Q: The target is a HEPN domain-containing protein from Gammaproteobacteria, with this sequence: MSVQKMHGGATHTAEEFVLAGLEASKSVENNRLVAPVMVCFAFASELFLKGELANQGIDPCKEHSLWSLYKLLPEDRKNWVRRMYVHLVGDIEKASFEREIQRWSKSFIEIRYWHDQTSKEQAYFDFSNFIPNLAISLYNAYSHIDEFPIFEFPQLRGKHIK

The starting minibinder is: SYEKELKKLYKKLEKPFKKILKELIKEEGYSEKKAKIVVKAGQVLFAIRHLRKKGRYQAVNELIGKNMDLIFEALDIMKS

The predicted pose of the binder on its target:
Amino acid sequence: MSVQKMHGGATHTAEEFVLAGLEASKSVENNRLVAPVMVCFAFASELFLKGELANQGIDPCKEHSLWSLYKLLPEDRKNWVRRMYVHLVGDIEKASFEREIQRWSKSFIEIRYWHDQTSKEQAYFDFSNFIPNLAISLYNAYSHIDEFPIFEFPQLRGKHIK
Amino acid sequence: SYEKELKKLYKKLEKPFKKILKELIKEEGYSEKKAKIVVKAGQVLFAIRHLRKKGRYQAVNELIGKNMDLIFEALDIMKS
Repeated sequence: MSVQKMHGGATHTAEEFVLAGLEASKSVENNRLVAPVMVCFAFASELFLKGELANQGIDPCKEHSLWSLYKLLPEDRKNWVRRMYVHLVGDIEKASFEREIQRWSKSFIEIRYWHDQTSKEQAYFDFSNFIPNLAISLYNAYSHIDEFPIFEFPQLRGKHIK
Repeated sequence: SYEKELKKLYKKLEKPFKKILKELIKEEGYSEKKAKIVVKAGQVLFAIRHLRKKGRYQAVNELIGKNMDLIFEALDIMKS
């Protein structure tokens, strides 16, 4: 499979799922959209991690687990997304951040568990807090650094640096 | 190699970011200290974007690692 073109496609798809998850979360009236929202953000998180691994020259192979993908990241890349999470969401220690990733790393499979075995209110709260926040942190950290407010200044608008 | 490219880039950014510094103080109400932090971080973020577009991901990693505290300090300032 060719090098960097596939990575751009995965990142674009991840962004679409973040936008879909955000839109769907605005319309959650009766908890019926919780599973689709969580799938959107979990899948986006997977794709952002795969995209960044590819940017680092690391083959994600057939990994689909968030934790397995996250473990492969260089430490600076791990610290970068955790610091973004802290900035956007709130304080979290490195070990706690990694435990949350481990807990939710099989999000697609655990959605069926939410419906069958756990209180809907309790499961809904847990899903809506970490996985969506992780996806947003990955979106900002790995995909949209150039959308930070500093780039909106007129002095930089439309400039091309060759 | 990317170090020479960055020197050229930072030189091109001096004038635009000097104007941004003045606007942060005059129009956005930043203290001079806070405005300088934001400008320094902005120059680094511009360099990171530039290097990412060129596929120089090792250089991006090094810049993020060296400047992580500065970048997040600036983002926190701009958030408030």

A: All structures and binding effects discussed here are predictions, not measurements.

Q: What happens with the binder changes E23N and R49K?

A: E23 hydrogen-bonds to target Q155, and R49 rests against target D146 and F151. The variant ranks about the same, so the start remains the working design. N23 only grazes Q155, and K49 keeps D146 but loses F151, suggesting that neither diminished contact is essential.

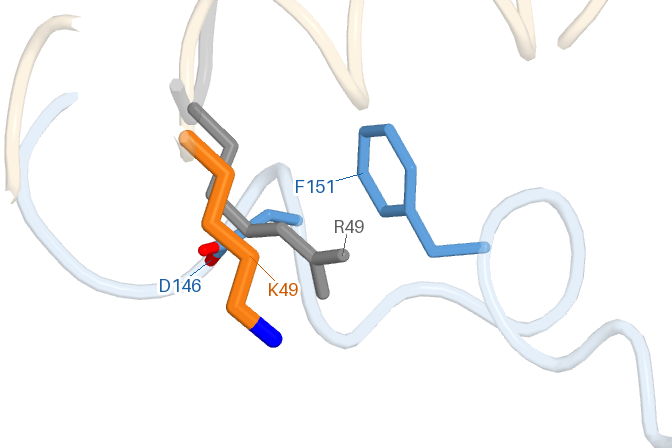
R49K beside target D146 and F151, with the old side chain gray, the new one orange and target residues blue. Here and below, any dashes link polar atoms that lie close in one sampled model; the text goes by what most predictions agree on, which may be fewer bonds.

Q: What about I64Q, in the binder's third helix?

A: I64 lies against target W80. With glutamine, computed binding goes up sharply, and this becomes the working design. Q64 keeps the W80 contact and adds a hydrogen bond to target R77. Glutamine probably suits this spot because its methylene groups can meet the ring while its amide reaches the arginine.

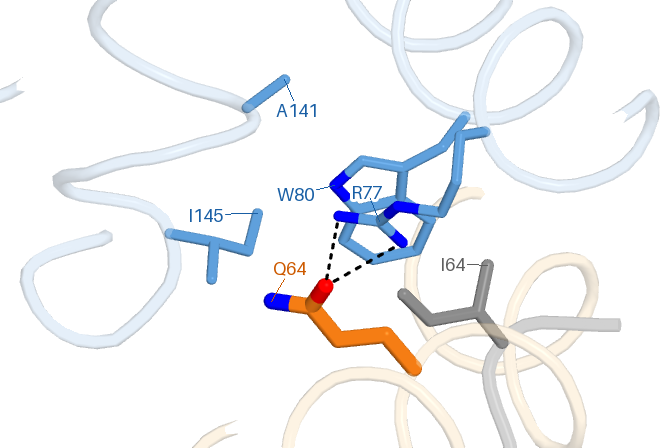
I64Q with target R77, W80, A141 and I145.

Q: How does M78N fare, near the end of that helix?

A: M78 touches target P149. Predicted binding is weaker after the change. The binder shifts, and N78 only brushes target I150. A short polar side chain seems a poor substitute for methionine on this nonpolar patch.

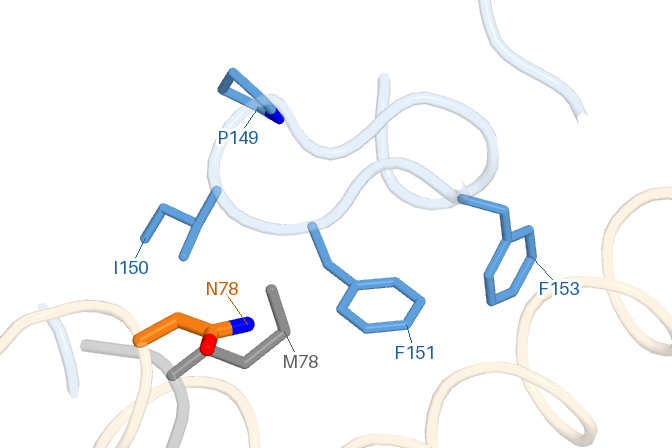
M78N near target P149, I150, F151 and F153.

Q: And M68Y together with K79T?

A: M68 contacts target N79, W80 and R83, while binder K79 lies along target H87 and hydrogen-bonds to its backbone. The variant ranks far worse, with no reliable placement on the target. A bulky tyrosine or the loss of lysine's reach could be responsible, but the two cannot be separated.

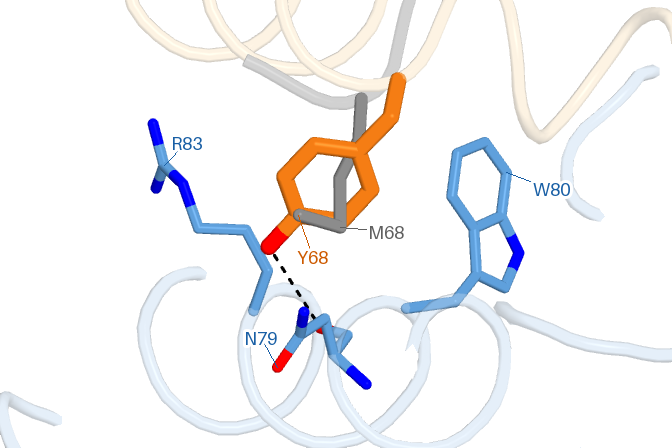
M68Y with target N79, W80 and R83.

Q: What do L24W and F72Q do?

A: L24, in the first helix, touches target F153. F72, in the third, sits among target W80, R83, M84 and H87. The pair underperforms badly in silico and yields no dependable bound arrangement. Trading a well-surrounded ring for an amide is a plausible cause, though the larger tryptophan may contribute.

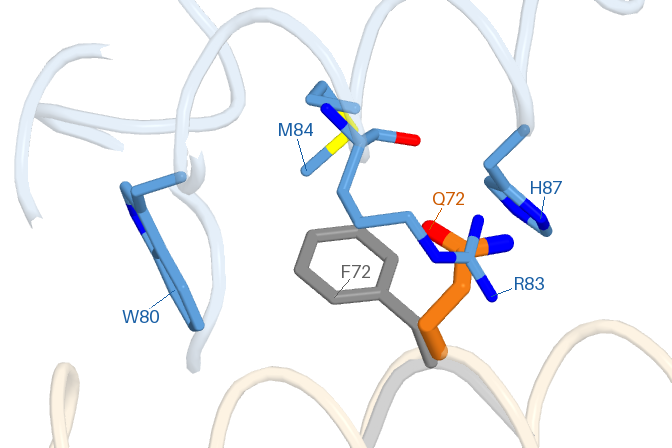
F72Q with target W80, R83, M84 and H87, the variant overlaid on the earlier design's pose.

Q: How about K53R with M68S?

A: K53, in the second helix, has no consistent target partner, and M68 touches target N79, W80 and R83. This variant comes out ahead in the prediction, so both changes join Q64 in the working design. S68 hydrogen-bonds to R83, while R53 still lacks a partner and binder K79 stops resting on target H87. The new bond is the likelier explanation, although neither change is tested alone.

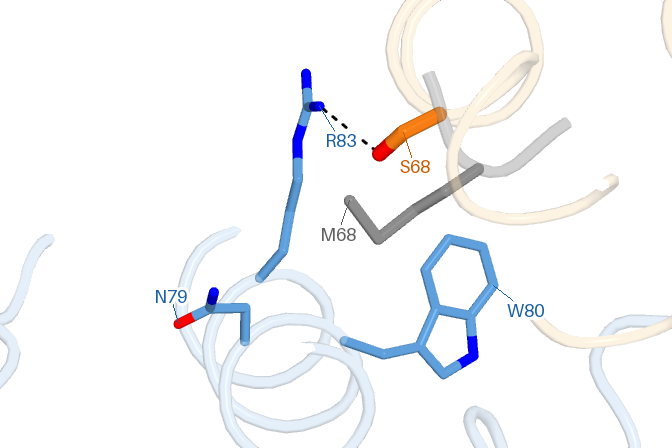
M68S beside target N79, W80 and R83.

Q: What follows from D69Y and K79L?

A: D69 forms a salt bridge with target R83, and K79 hydrogen-bonds to the backbone of target H87. Computed binding goes down steeply, and the binder's position becomes uncertain. Tyrosine lacks the negative charge and leucine's side chain cannot donate a hydrogen bond, so either loss may matter.

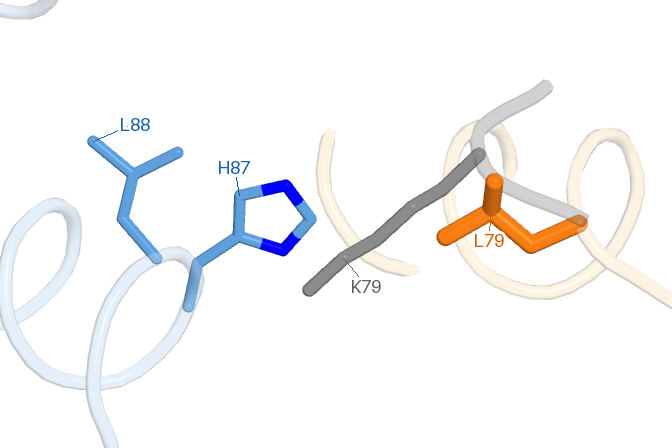
K79L with target H87 and L88, the variant superimposed on the earlier design's pose.

Q: What does Q64Y do on its own?

A: Q64 hydrogen-bonds to target R77 and leans on target W80. Predicted binding is far weaker with tyrosine, and no trustworthy complex emerges. Since glutamine also beats isoleucine, the site appears to favor a slender, flexible polar group over a branched hydrocarbon or a rigid ring.

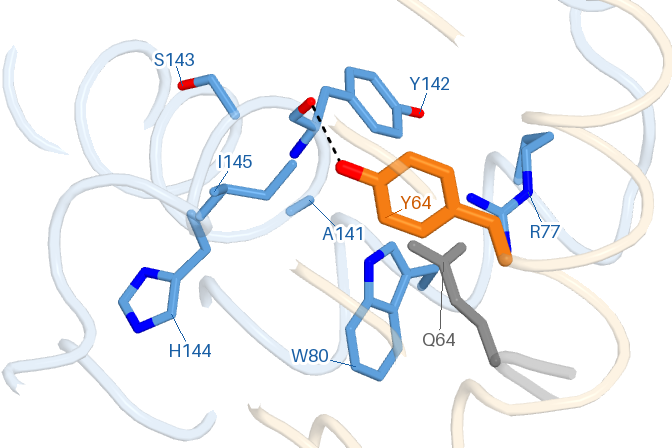
Q64Y among target R77, W80 and A141 through I145.

Q: And the combination of E23L and F72M?

A: In the working design, E23 only grazes target Q155, while F72 contacts target W80, R83, M84 and H87. The variant comes out far behind in the prediction. L23 has no lasting contact, M72 loses M84, and the binder shifts. New contacts appear, including a hydrogen bond from binder R52 to the backbone of target S143, but binder L45, F46 and R49 let go of target F148, F151 and D146, respectively. Removing the ring may unsettle the neighboring helix too.

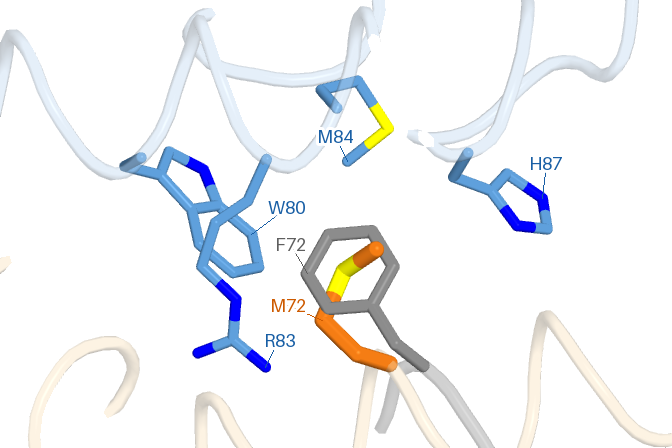
F72M with target W80, R83, M84 and H87.

Q: Where do N61Q and S68F lead?

A: N61 hydrogen-bonds to target Q56 and R77, and S68 to target R83. This pair ranks worse. Q61 keeps the Q56 bond but merely touches R77. F68 covers target N79, W80 and R83, and the salt bridge to R83 passes from binder D69 to binder D76. The ring may disturb the polar arrangement around that arginine, though the changes are not separated.

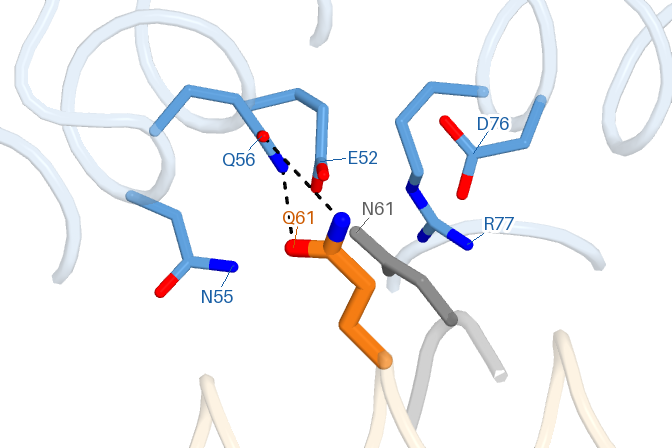
N61Q near target E52, N55, Q56, D76 and R77.

Q: What about F72M alone?

A: F72 again starts among target W80, R83, M84 and H87. Computed binding goes down by a large margin. M72 touches all the same residues, and binder S68 even gains W80, so the contacts do not explain the drop. A flat, rigid ring probably fits between tryptophan and histidine better than a flexible chain. This change could also suffice to explain the result with E23L.

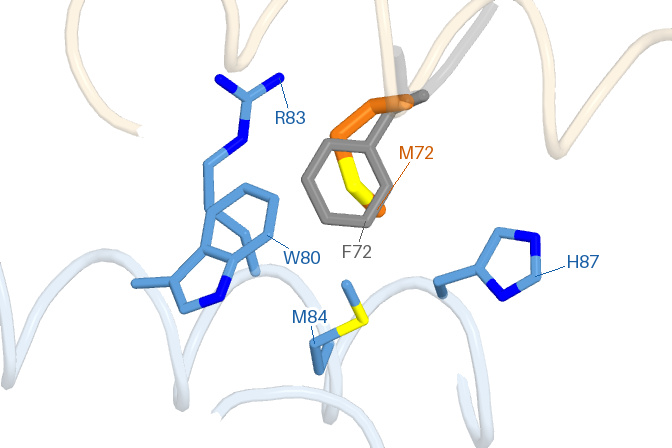
F72M amid target W80, R83, M84 and H87.

Q: How does Y57T turn out?

A: Y57, early in the third helix, rests against target Q4 and N55. Threonine underperforms in silico. T57 hydrogen-bonds to Q4 and still touches N55, but binder N61 loses its bond to target R77, and binder L45 and I71 lose target F148 and I145. The larger tyrosine may help seat the binder in a way the new hydrogen bond cannot.

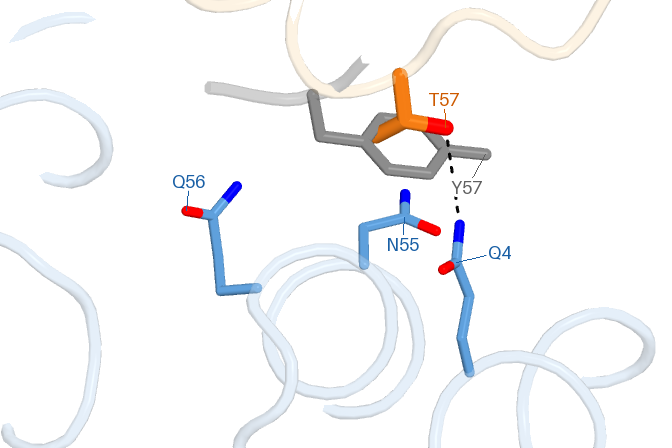
Y57T beside target Q4, N55 and Q56.

Q: What is the effect of L75Q?

A: L75 lies against target H87 and F148. The variant ranks far worse, and its placement on the target is unreliable. Leucine probably supplies a nonpolar surface between those rings, where an amide would give up water without finding good partners.

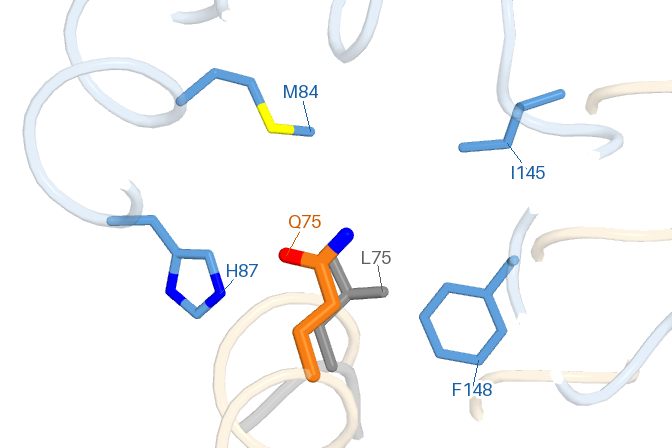
L75Q with target M84, H87, I145 and F148.

Q: And R49V plus M78V?

A: R49 touches target D146 and F151, and M78 touches target F148 and P149. With both replaced, predicted binding is weaker. Neither valine keeps a regular contact, the binder shifts, and its I71 and L75 lose target I145 and F148. Valine seems too short to span the gap at one or both positions.

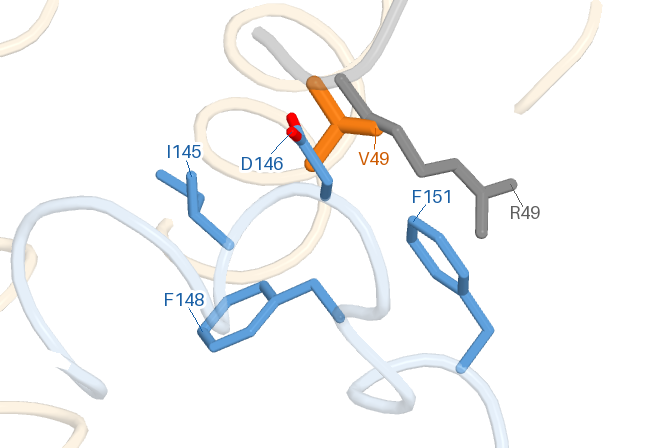
R49V near target I145, D146, F148 and F151.

Q: What happens with E23I and L24W?

A: E23 brushes target Q155, and L24 sits against target F153. The pair comes out behind in the prediction. I23 has no stable partner, W24 leaves F153 for glancing contact with target I150 and R157, and binder L45 loses target F148. Tryptophan may be too large for leucine's place, though losing the glutamate could also count.

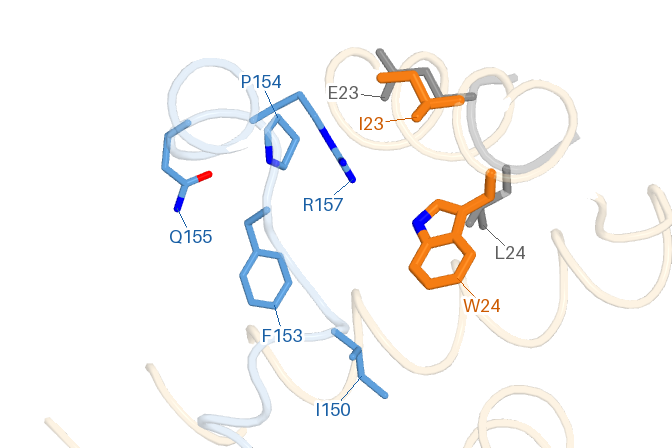
L24W and E23I with target I150, F153, P154, Q155 and R157.

Q: How do K12E and N61A fare?

A: K12, in the first helix, has no regular target contact, while N61 hydrogen-bonds to target Q56 and R77. The variant outperforms the working design in silico and takes its place. E12 just reaches target K159, and A61 rests on R77 without the old bonds. Binder Y57 gains a backbone hydrogen bond to Q56, while target W80 gains a hydrogen bond from binder Q64 and a contact with binder S68. Alanine may let the helix settle closer, and glutamate may attract K159, but neither can be credited alone.

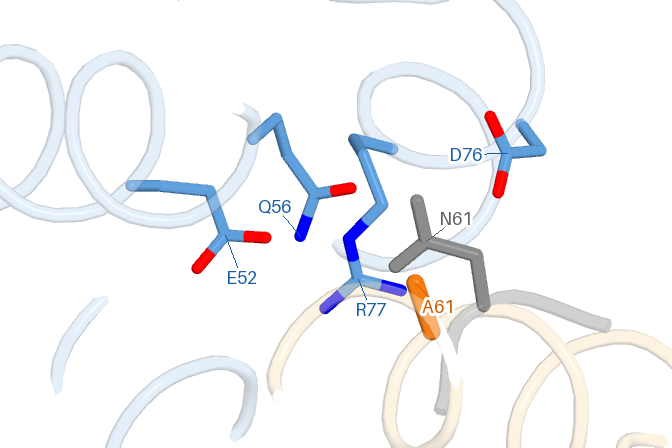
N61A beside target E52, Q56, D76 and R77.

Q: What about Q58K with Q64I?

A: Q58 skims target N55 and Q56, and Q64 now hydrogen-bonds to target R77 and W80. Predicted binding is much weaker. The binder adopts a different pose, with K58 against target L33 and I64 against target F17, V39 and F43. Restoring isoleucine removes Q64's hydrogen bonds, a likely cause given the earlier I64Q result, though K58 may play a part.

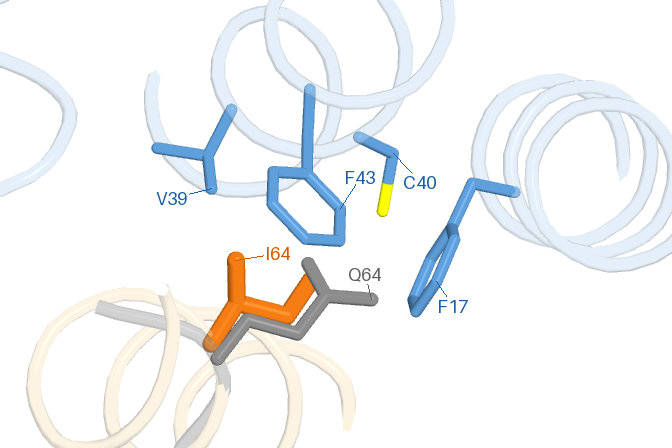
Q64I with target F17, V39, C40 and F43, the earlier binder overlaid on the variant's pose.

Q: And E28K?

A: E28, in the first helix, makes no sustained contact with the target. Computed binding is essentially unchanged, and the working design stays as it is. K28 finds no partner either, which probably explains why reversing the charge matters so little.

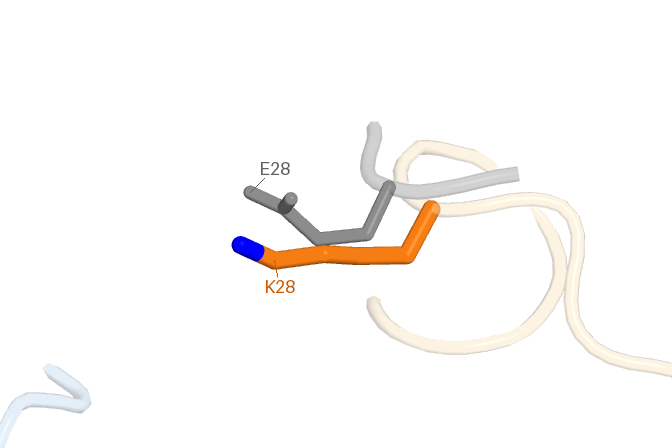
E28K, with no target residue near enough to draw.

Q: Which design ranks best overall?

A: The one carrying K12E, K53R, N61A, I64Q and M68S. It ranks far better than the start, and its interface is predicted with confidence. Its sequence is: SYEKELKKLYKELEKPFKKILKELIKEEGYSEKKAKIVVKAGQVLFAIRHLRRKGRYQAVAELQGKNSDLIFEALDIMKS

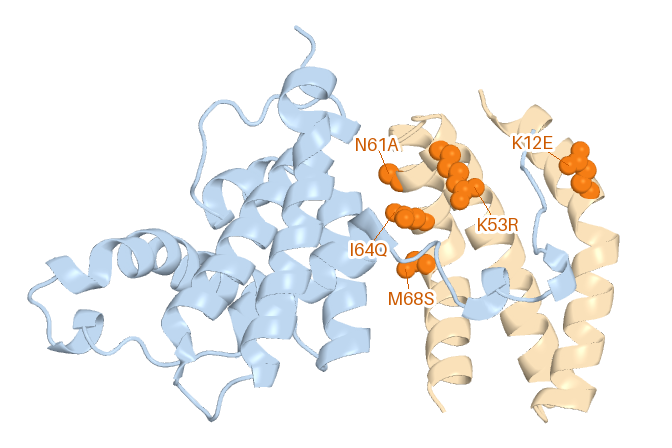
The final complex, with the target pale blue, the binder pale orange and side chains that differ from the start as orange spheres.

Q: What does this target want from a binder?

A: The predictions favor a third helix that matches the target's helical face from R77 to H87. The clearest evidence comes from single changes: glutamine at binder position 64 for hydrogen bonds to target R77 and W80, phenylalanine at 72 between target W80 and H87, and leucine at 75 against target H87 and F148. Binder Y57 and M78 support the two ends of that helix.

Paired changes suggest, less firmly, small residues at binder positions 61 and 68, along with keeping D69 for target R83 and K79 for the target H87 backbone. In the other helices, binder F17, I20, L24, L45 and F46 cover nonpolar target residues from I145 to I161, though of these only L24 is varied.

The predictions disfavor isoleucine or tyrosine at binder position 64, losing the ring at 72, amides at 75 or 78, and threonine at 57. Large rings at 24 or 68 and valine at 49 or 78 are also suspect. Fit appears to matter beyond which residues touch, since methionine at 72 can keep every neighbor and still rank far worse.